The target is an ester cyclase from a Chloroflexota bacterium.

Target sequence: MSEQENIKIARQYTENLSKHTNDANRTLLADDVRTDASGERQAMNKDQTLMYNERFLSAFPDLHFDVKDIIAQGDHVVTTWVASGTHTKPLSLPGGGSLPATNRKASVPGVTVATIRNNKITHQMITWDQVSFLMQLGLMTEQDLMAMARR

Starting binder, a 76-residue minibinder: MRRTRREREEAERRAEELLEVFKLEAENYLRVARSVIKYAEDGAMSDSIAEKTLRKIRETQPGMEAVLERLIEELR

Backbone model:
Amino acid sequence: MSEQENIKIARQYTENLSKHTNDANRTLLADDVRTDASGERQAMNKDQTLMYNERFLSAFPDLHFDVKDIIAQGDHVVTTWVASGTHTKPLSLPGGGSLPATNRKASVPGVTVATIRNNKITHQMITWDQVSFLMQLGLMTEQDLMAMARR
Amino acid sequence: MRRTRREREEAERRAEELLEVFKLEAENYLRVARSVIKYAEDGAMSDSIAEKTLRKIRETQPGMEAVLERLIEELR
């Protein structure tokens, strides 16, 4: 598998999110994919990964990923991005329940480290700035974080 | 300021929820960083690309950096 083909897959996956055509990502994920992401307690399987994406896409109808860099080596692809959007619909929470629309804008940086084999993503690790996200939505104040840090 | 029993219980639940967010973020951050280090150790990723990746991962945490900067300011 060439590194250039792997870059194309990682780019397409991210573009499908910005275009809100997340169903197309089903074909880019291996059937046994494992996804680790900020805020999730356990690795997600394929259906859970697609649902994870849909949580944010449905809550932020204007969600867009600005890809800053893509680096490939062997089976691994590192995508650096900034995700931005406006929180105008309810956001489903991983423990259940939902967060009503705040109507606030958010823009947060993130990195995806993906493993791609046979033109399918077999593993991806997503780290992004959840603290800034919650603060931008008004759901966490700087004082809340400092009080928490001092415990 | 006086707080009711209900208000105090609600504040405690909020603090626990926020602490859980922090723990999950830190655990995922460490997991991703550790995996990148292992890729370099196994020769699947060059030291140069691993270093660049780790620096980018660090850049995903300006919210936590802001907390630290605030604590530093309070020491002055």
């Amino acid at each position: 598998m060439s590194e250039q083909e792997n870059i194309k897959i990682a780019r397409q996956y991210t573009e499908n999110l910005s275009k809100h055509t997340n169903d197309a990502n089903r074909t880019l994920l291996a059937d046994d994919v494992r996804t680790d992401a900020s805020g999730e307690r356990q690795a997600m399987n394929k259906d859970q990964t697609l649902m994870y994406n849909e949580r944010f896409l449905s809550a932020f109808p204007d969600l867009h990923f600005d890809v800053k860099d893509i680096i490939a080596q062997g089976d691994h692809v590192v995508t650096t991005w900034v995700a931005s959007g406006t929180h105008t619909k309810p956001l489903s929470l991983p423990g259940g329940g939902s967060l009503p629309a705040t109507n606030r804008k958010a823009s947060v940086p993130g990195v995806t480290v993906a493993t791609i084999r046979n033109n399918k993503i077999t593993h991806q690790m997503i780290t992004w700035d959840q603290v800034s996200f919650l603060m931008q939505l008004g759901l966490m104040t700087e004082q809340d974080l400092m009080a928490m840090a001092r415990r | 300021m006086r707080r009711t029993r209900r208000e105090r219980e609600e504040a405690e639940r909020r603090a626990e929820e926020l602490l859980e967010v922090f723990k999950l973020e830190a655990e995922n951050y460490l997991r991703v960083a550790r995996s990148v280090i292992k890729y370099a150790e196994d020769g699947a990723m060059s030291d140069s690309i691993a270093e660049k990746t780790l620096r980018k991962i660090r850049e995903t945490q300006p919210g936590m950096e802001a907390v630290l900067e605030r604590l530093i300011e309070e020491l002055r």

All structures and binding effects described here are computed predictions, not measurements.

## Mutant 1: T60→A + R70→F

Binder T60, in helix 2, lies against target G110, V111 and T127, while R70, in helix 3, contacts target E142 and M146. With T60→A + R70→F, predicted binding comes out stronger than for the starting design, and the mutant becomes the template for further substitutions.

A60 rests on target P109 and G110, and its neighbour Q61 gains hydrogen bonds to target T127 and the W128 backbone. F70 adds target L145 to its contacts. A ring plausibly suits this largely nonpolar patch, though either substitution could be responsible.

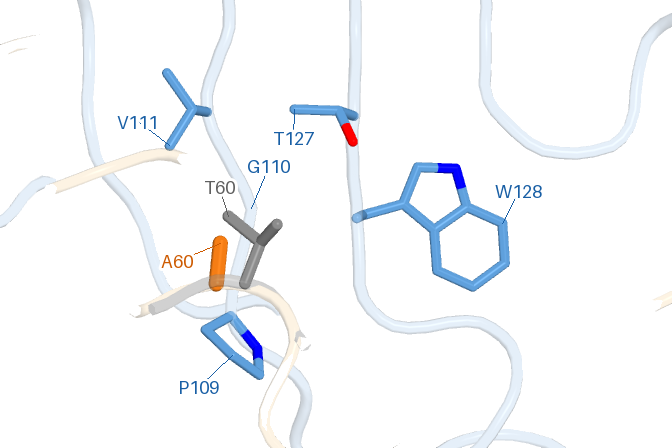
T60→A beside target P109, G110, V111 and T127, with the old side chain gray, the new one orange and target residues blue. Dashes in these pictures mark polar contacts in a single prediction; only those that persist from model to model count as bonds in the text.

## Mutant 2: R31→K

Binder R31, in helix 1, only grazes target D36. If the binder undergoes R31→K, the complex is expected to form about as readily, so the template stays. K31 makes a salt bridge with D36, but exchanging one positive side chain for another seems to matter little here.

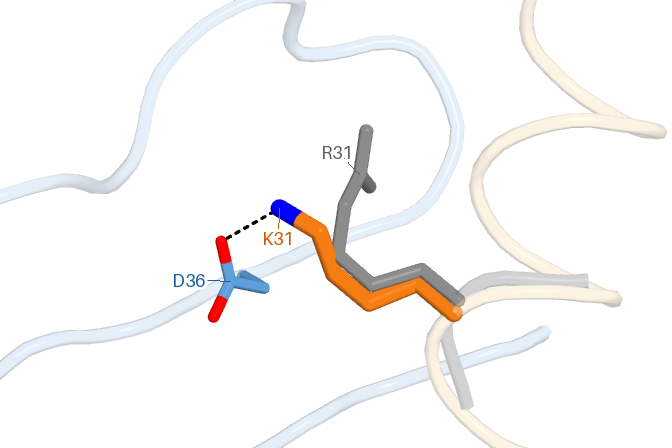
R31→K beside target D36.

## Mutant 3: K52→E + A60→Y

In helix 2, binder K52 forms a salt bridge with target D69 and leans on I71, while A60 meets target P109 and G110. Set against the template, the K52→E + A60→Y mutant is predicted to bind more weakly and is dropped.

E52 loses the salt bridge. Y60 additionally reaches target T80 and V111, but binder P62 loses contact with target P109. Charge reversal, crowding by the ring, or both may be the cause.

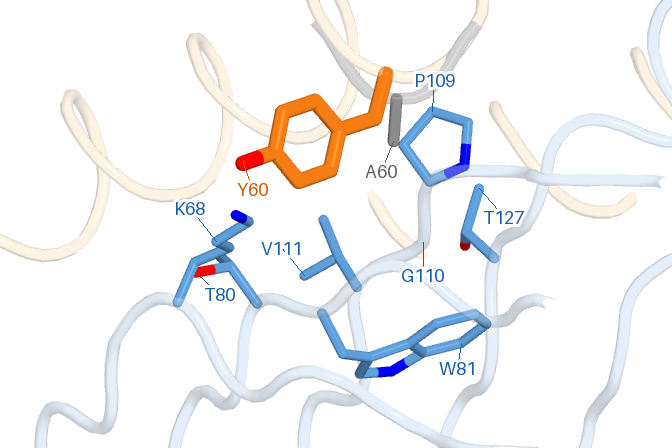
A60→Y among target T80, P109, G110 and V111.

## Mutant 4: E16→D

Binder E16, in helix 1, forms a salt bridge with target R151. Here E16→D raises predicted binding, and the mutant becomes the template. D16 keeps the bridge, and binder M64 gains contact with target V131. The shorter acid may hold its partner with less flexibility, but the contacts offer no clear explanation.

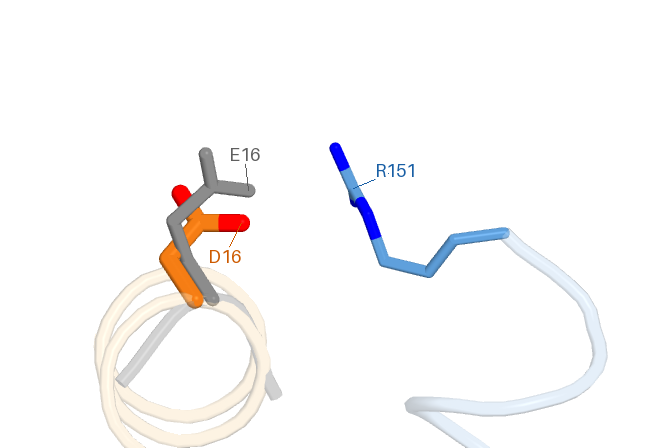
E16→D beside target R151.

## Mutant 5: L19→F + V67→M

Binder L19, in helix 1, touches target M148, and V67, in helix 3, touches target L145. When L19→F + V67→M is introduced, modelled binding is weakened, and the template is retained.

F19 stays on M148, and M67 shifts there from L145. Binder F22 loses target V131 and M140, and binder M64 also loses V131. Two larger side chains may overfill this hydrophobic region.

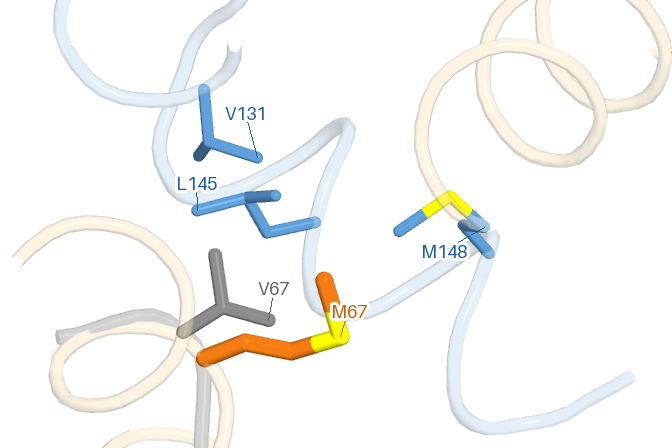
V67→M near target V131, L145 and M148.

## Mutant 6: T53→E + F70→D

Binder T53, in helix 2, sits on target V78, and F70 covers target E142, L145 and M146. With T53→E + F70→D, predicted binding comes out far weaker than for the template, which stays.

No reliable bound arrangement emerges. Both substitutions would press a negative charge against nonpolar surface, and D70 might also repel E142, but their effects cannot be separated.

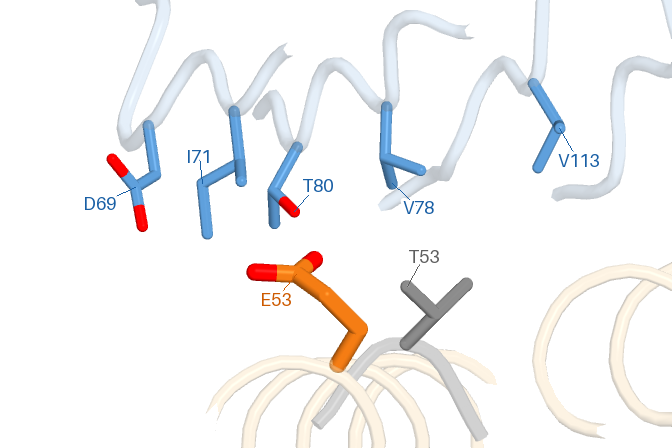
T53→E near target D69, I71 and V78.

## Mutant 7: V21→I + F22→L

In helix 1, binder V21 contacts target L134, and F22 contacts target V131, M140 and M148. If the binder undergoes V21→I + F22→L, the complex is expected to form about as readily, and neither substitution is kept.

I21 still meets L134, whereas L22 retains only M148. The ring's additional contacts appear dispensable, unless I21 compensates for them.

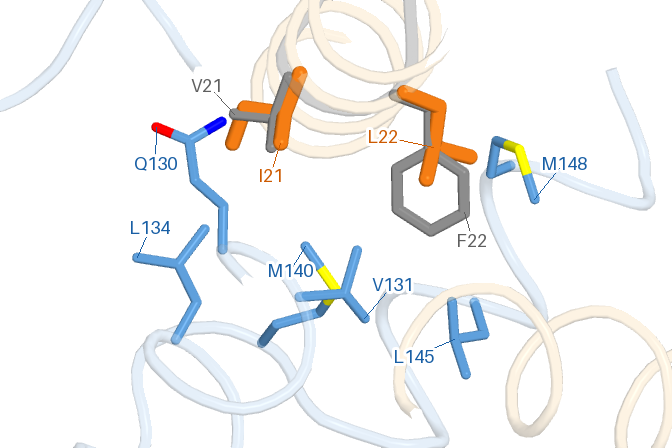
V21→I + F22→L near target V131, L134, M140 and M148.

## Mutant 8: P62→A + F70→R

Binder P62, at the start of helix 3, rests on target P109 and D129, while F70 lies on target E142, L145 and M146. Compared with the template, the P62→A + F70→R mutant is predicted to bind far more weakly and is discarded.

Its placement on the target is too uncertain to assign contacts. The starting design docks with R70, so arginine alone seems an insufficient explanation. Losing the rigid proline may also unsettle the turn into helix 3.

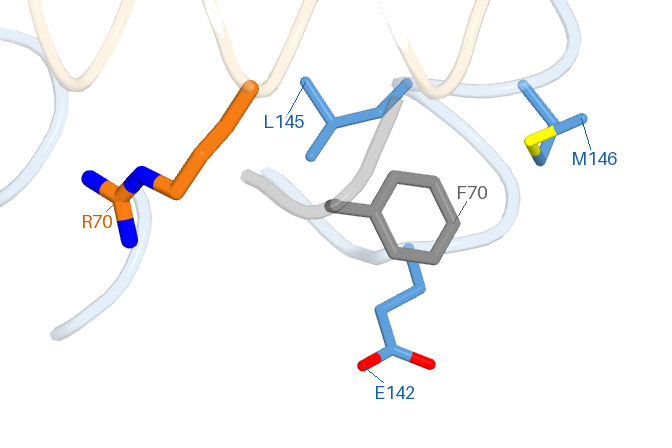
F70→R laid onto the template's pose, beside target E142, L145 and M146.

## Mutant 9: E12→Q + F70→V

Binder E12, in helix 1, brushes target R151, and F70 spans target E142, L145 and M146. Here E12→Q + F70→V lowers predicted binding, so the template stands.

Q12 hydrogen-bonds to R151, while V70 keeps L145 and M146 but loses E142. Binder F22 and M64 lose the same contacts as in mutant 5. Valine may be too small for the patch, although removing the charge at position 12 could contribute.

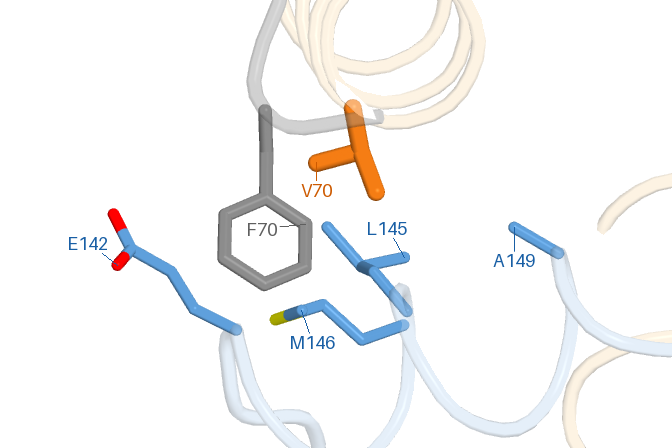
F70→V beside target E142, L145 and M146.

## Mutant 10: F70→Y

This substitution adds a hydroxyl to the binder ring that contacts target E142, L145 and M146. When F70→Y is introduced, modelled binding is weakened, and the template keeps phenylalanine.

Y70 touches the same residues, but binder F22 and M64 again lose contact with target V131, and F22 with target M140. The hydroxyl may be poorly accommodated, suggesting that an aromatic ring alone is not enough.

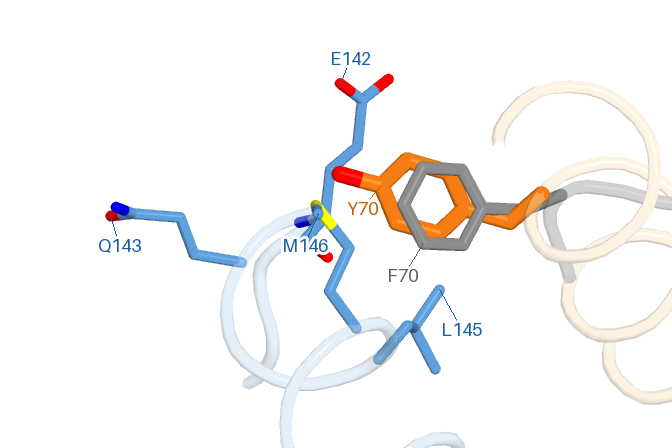
F70→Y beside target E142, L145 and M146.

## Mutant 11: F22→M + L24→R

Binder F22 touches target V131, M140 and M148, while L24, also in helix 1, lies on target G39 and R41. With F22→M + L24→R, predicted binding comes out about equal to that of the template, which stays.

M22 retains only M148, again suggesting that the ring is dispensable. R24 brings a positive charge close to R41, and binder Q61 loses its bond to the target W128 backbone. The contacts do not explain why this costs so little.

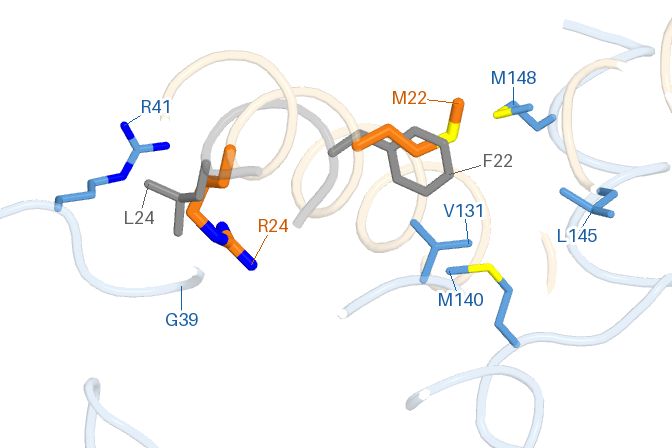
F22→M + L24→R near target G39, R41, V131, M140 and M148.

## Mutant 12: N28→P + I57→E

Binder N28, in helix 1, hydrogen-bonds to target S38, T127 and the I126 backbone. Binder I57, in helix 2, sits against target V111 and T127. If the binder undergoes N28→P + I57→E, the complex is expected to form much less readily, and the mutant is dropped.

No dependable docking is found. Proline would remove the amide's hydrogen bonds and distort the helix, and glutamate would bury a charge. Either could suffice.

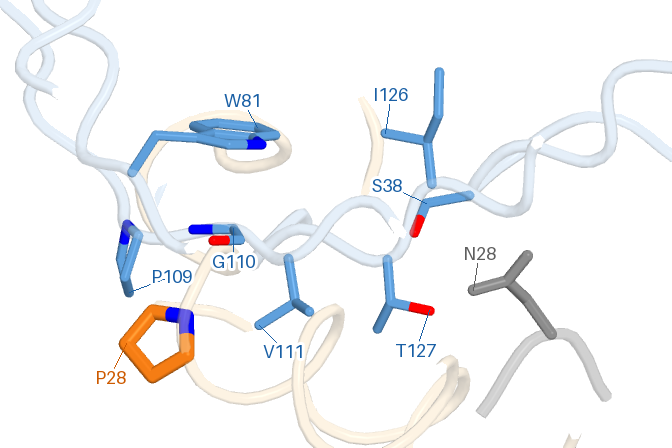
N28→P laid onto the template's pose, near target S38, I126 and T127.

## Mutant 13: R3→F + Y39→L

At opposite ends of helix 1, binder R3 skims target Q143, and Y39 lies on target H76 and M125. The R3→F + Y39→L mutant is predicted to bind about as well as the template and does not replace it.

F3 remains marginal, and L39 keeps only H76. Binder L19 gains target R151, and binder V32 gains target T127. Both substituted sites seem peripheral.

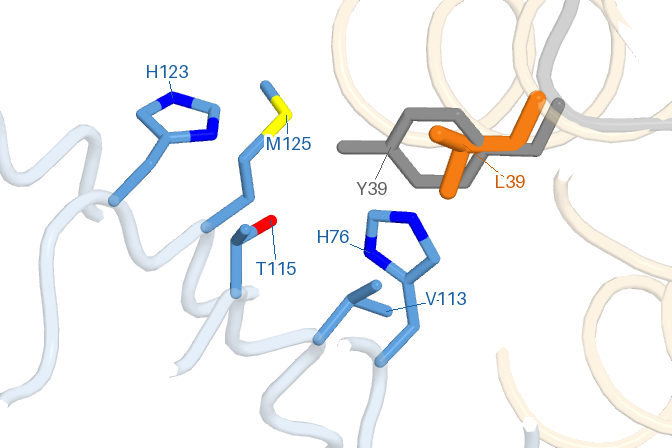
Y39→L near target H76 and M125.

## Mutant 14: Y39→N + A44→S

Binder Y39 contacts target H76 and M125, while A44, in the following loop, makes glancing contact with target Q73 and H76. Here Y39→N + A44→S keeps predicted binding about steady, and the template is unchanged.

N39 touches only H76, S44 hydrogen-bonds to it, and binder R31 picks up target M125. This edge of the interface apparently tolerates small polar residues.

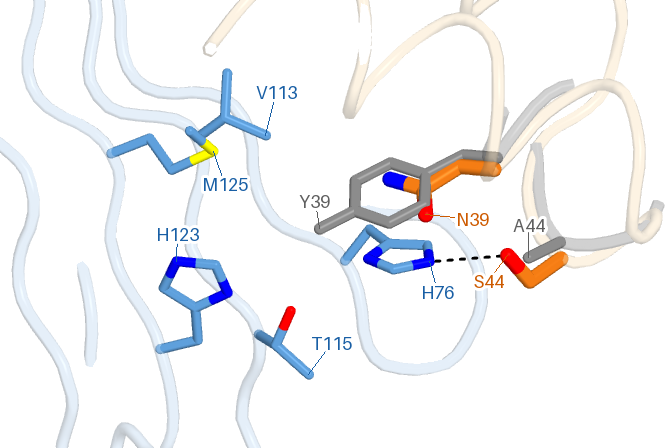
Y39→N + A44→S near target H76 and M125.

## Mutant 15: L24→M + Y39→F

Binder L24 rests on target G39 and R41, and Y39 on target H76 and M125. When L24→M + Y39→F is introduced, modelled binding is left essentially unchanged, so the template stays.

M24 adds target E40, F39 preserves the tyrosine's contacts, and binder Q61 loses its bond to the target W128 backbone. The hydroxyl at position 39 appears unnecessary.

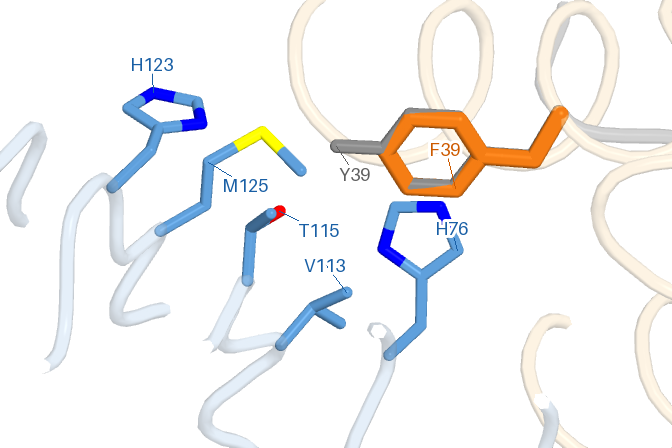
Y39→F near target H76 and M125.

## Mutant 16: E25→A + E74→N

Binder E25, in helix 1, hydrogen-bonds to the target V131 backbone but lies near the negative charge of target D129. Binder E74, in helix 3, touches target M146. With E25→A + E74→N, predicted binding comes out stronger, and the mutant becomes the template.

A25 just reaches target Q130, and N74 stays on M146. Binder N28 gains a hydrogen bond to target D36 and packing against T127, while binder L19 gains target R151 and binder M64 loses target V131. Relief of repulsion may outweigh the lost backbone bond, though N74 could share the credit.

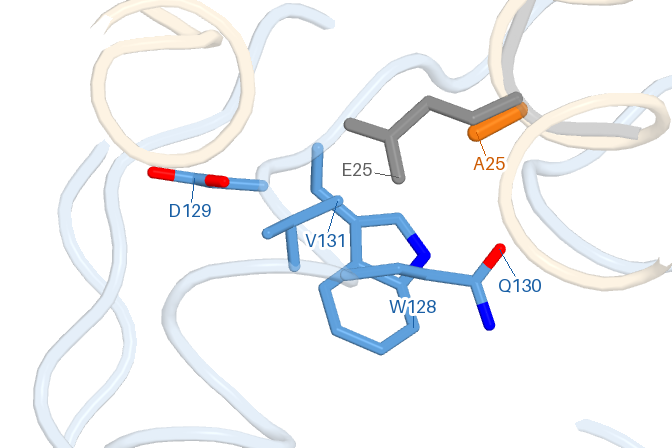
E25→A beside target D129, Q130 and V131.

## Mutant 17: E20→F

Binder E20, in helix 1, lies against target R41 and forms a salt bridge with it. If the binder undergoes E20→F, the complex is expected to form about as readily, and the template keeps E20. F20 still contacts R41, so packing against the arginine may offset the lost charge pair.

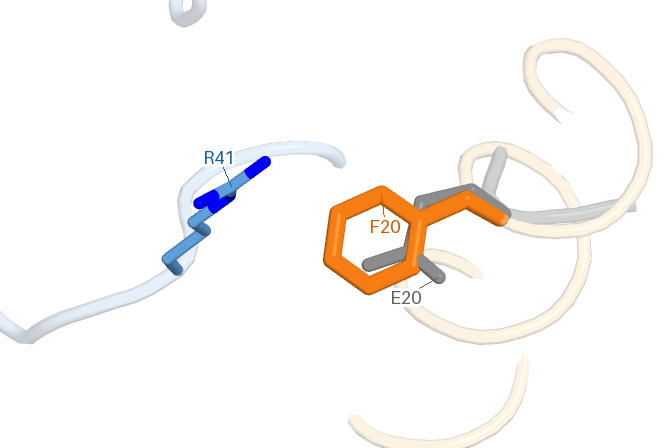
E20→F beside target R41.

## Mutant 18: Y39→L + M45→L

Binder Y39 touches target H76 and M125, and M45, in the adjoining loop, also touches H76. The Y39→L + M45→L mutant and the template are predicted to bind about equally, so the template stays.

L39 keeps H76, L45 moves to target Q73, and binder K56 loses target T80. This edge again appears accommodating.

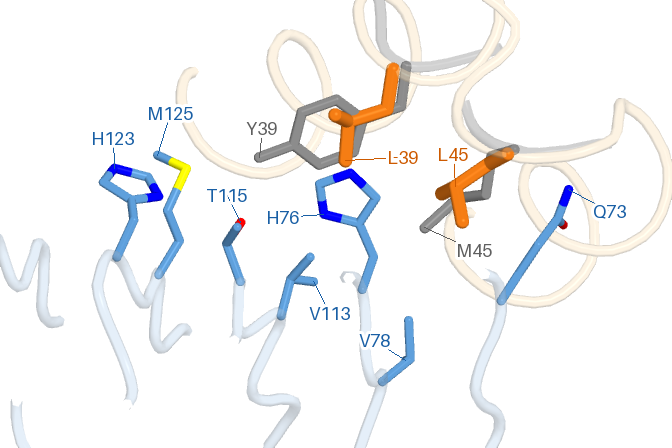
Y39→L + M45→L near target Q73, H76 and M125.

## What the target wants

The best design is mutant 16, carrying E16→D + E25→A + T60→A + R70→F + E74→N. It is predicted to bind far better than the starting design, with a confidently modelled interface.

Final binder: MRRTRREREEAERRADELLEVFKLAAENYLRVARSVIKYAEDGAMSDSIAEKTLRKIREAQPGMEAVLEFLIENLR

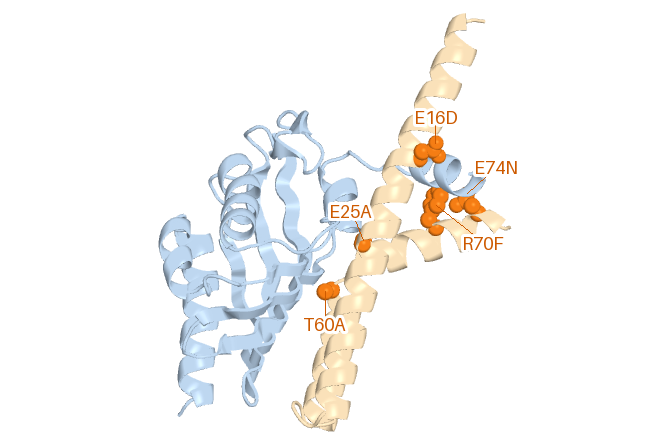
The final complex, with the target pale blue, the binder pale orange and side chains that differ from the start as orange spheres.

The predictions favor nonpolar cover for the target's helical region: binder L18 and L19 on target M148, binder V67 on target L145, and binder F70 on target L145 and M146. At position 70, phenylalanine is preferred even to tyrosine. Against the target's strands, they favor keeping binder T53 and I57 uncharged, a small residue at 60, proline at 62, and the hydrogen-bonding amides N28 and Q61. These preferences are less certain, since they come from paired substitutions or contacts alone.

The favored charge pattern puts aspartate at binder position 16 opposite target R151, lysine at 52 opposite target D69, and a small neutral residue at 25 near target D129. Binder positions 20, 22, 24, 31 and 39 tolerate the alternatives tried, without predicted gain. The predictions argue against acids facing nonpolar patches or other acids, proline within helix 1, and added bulk at positions 19, 60 and 67.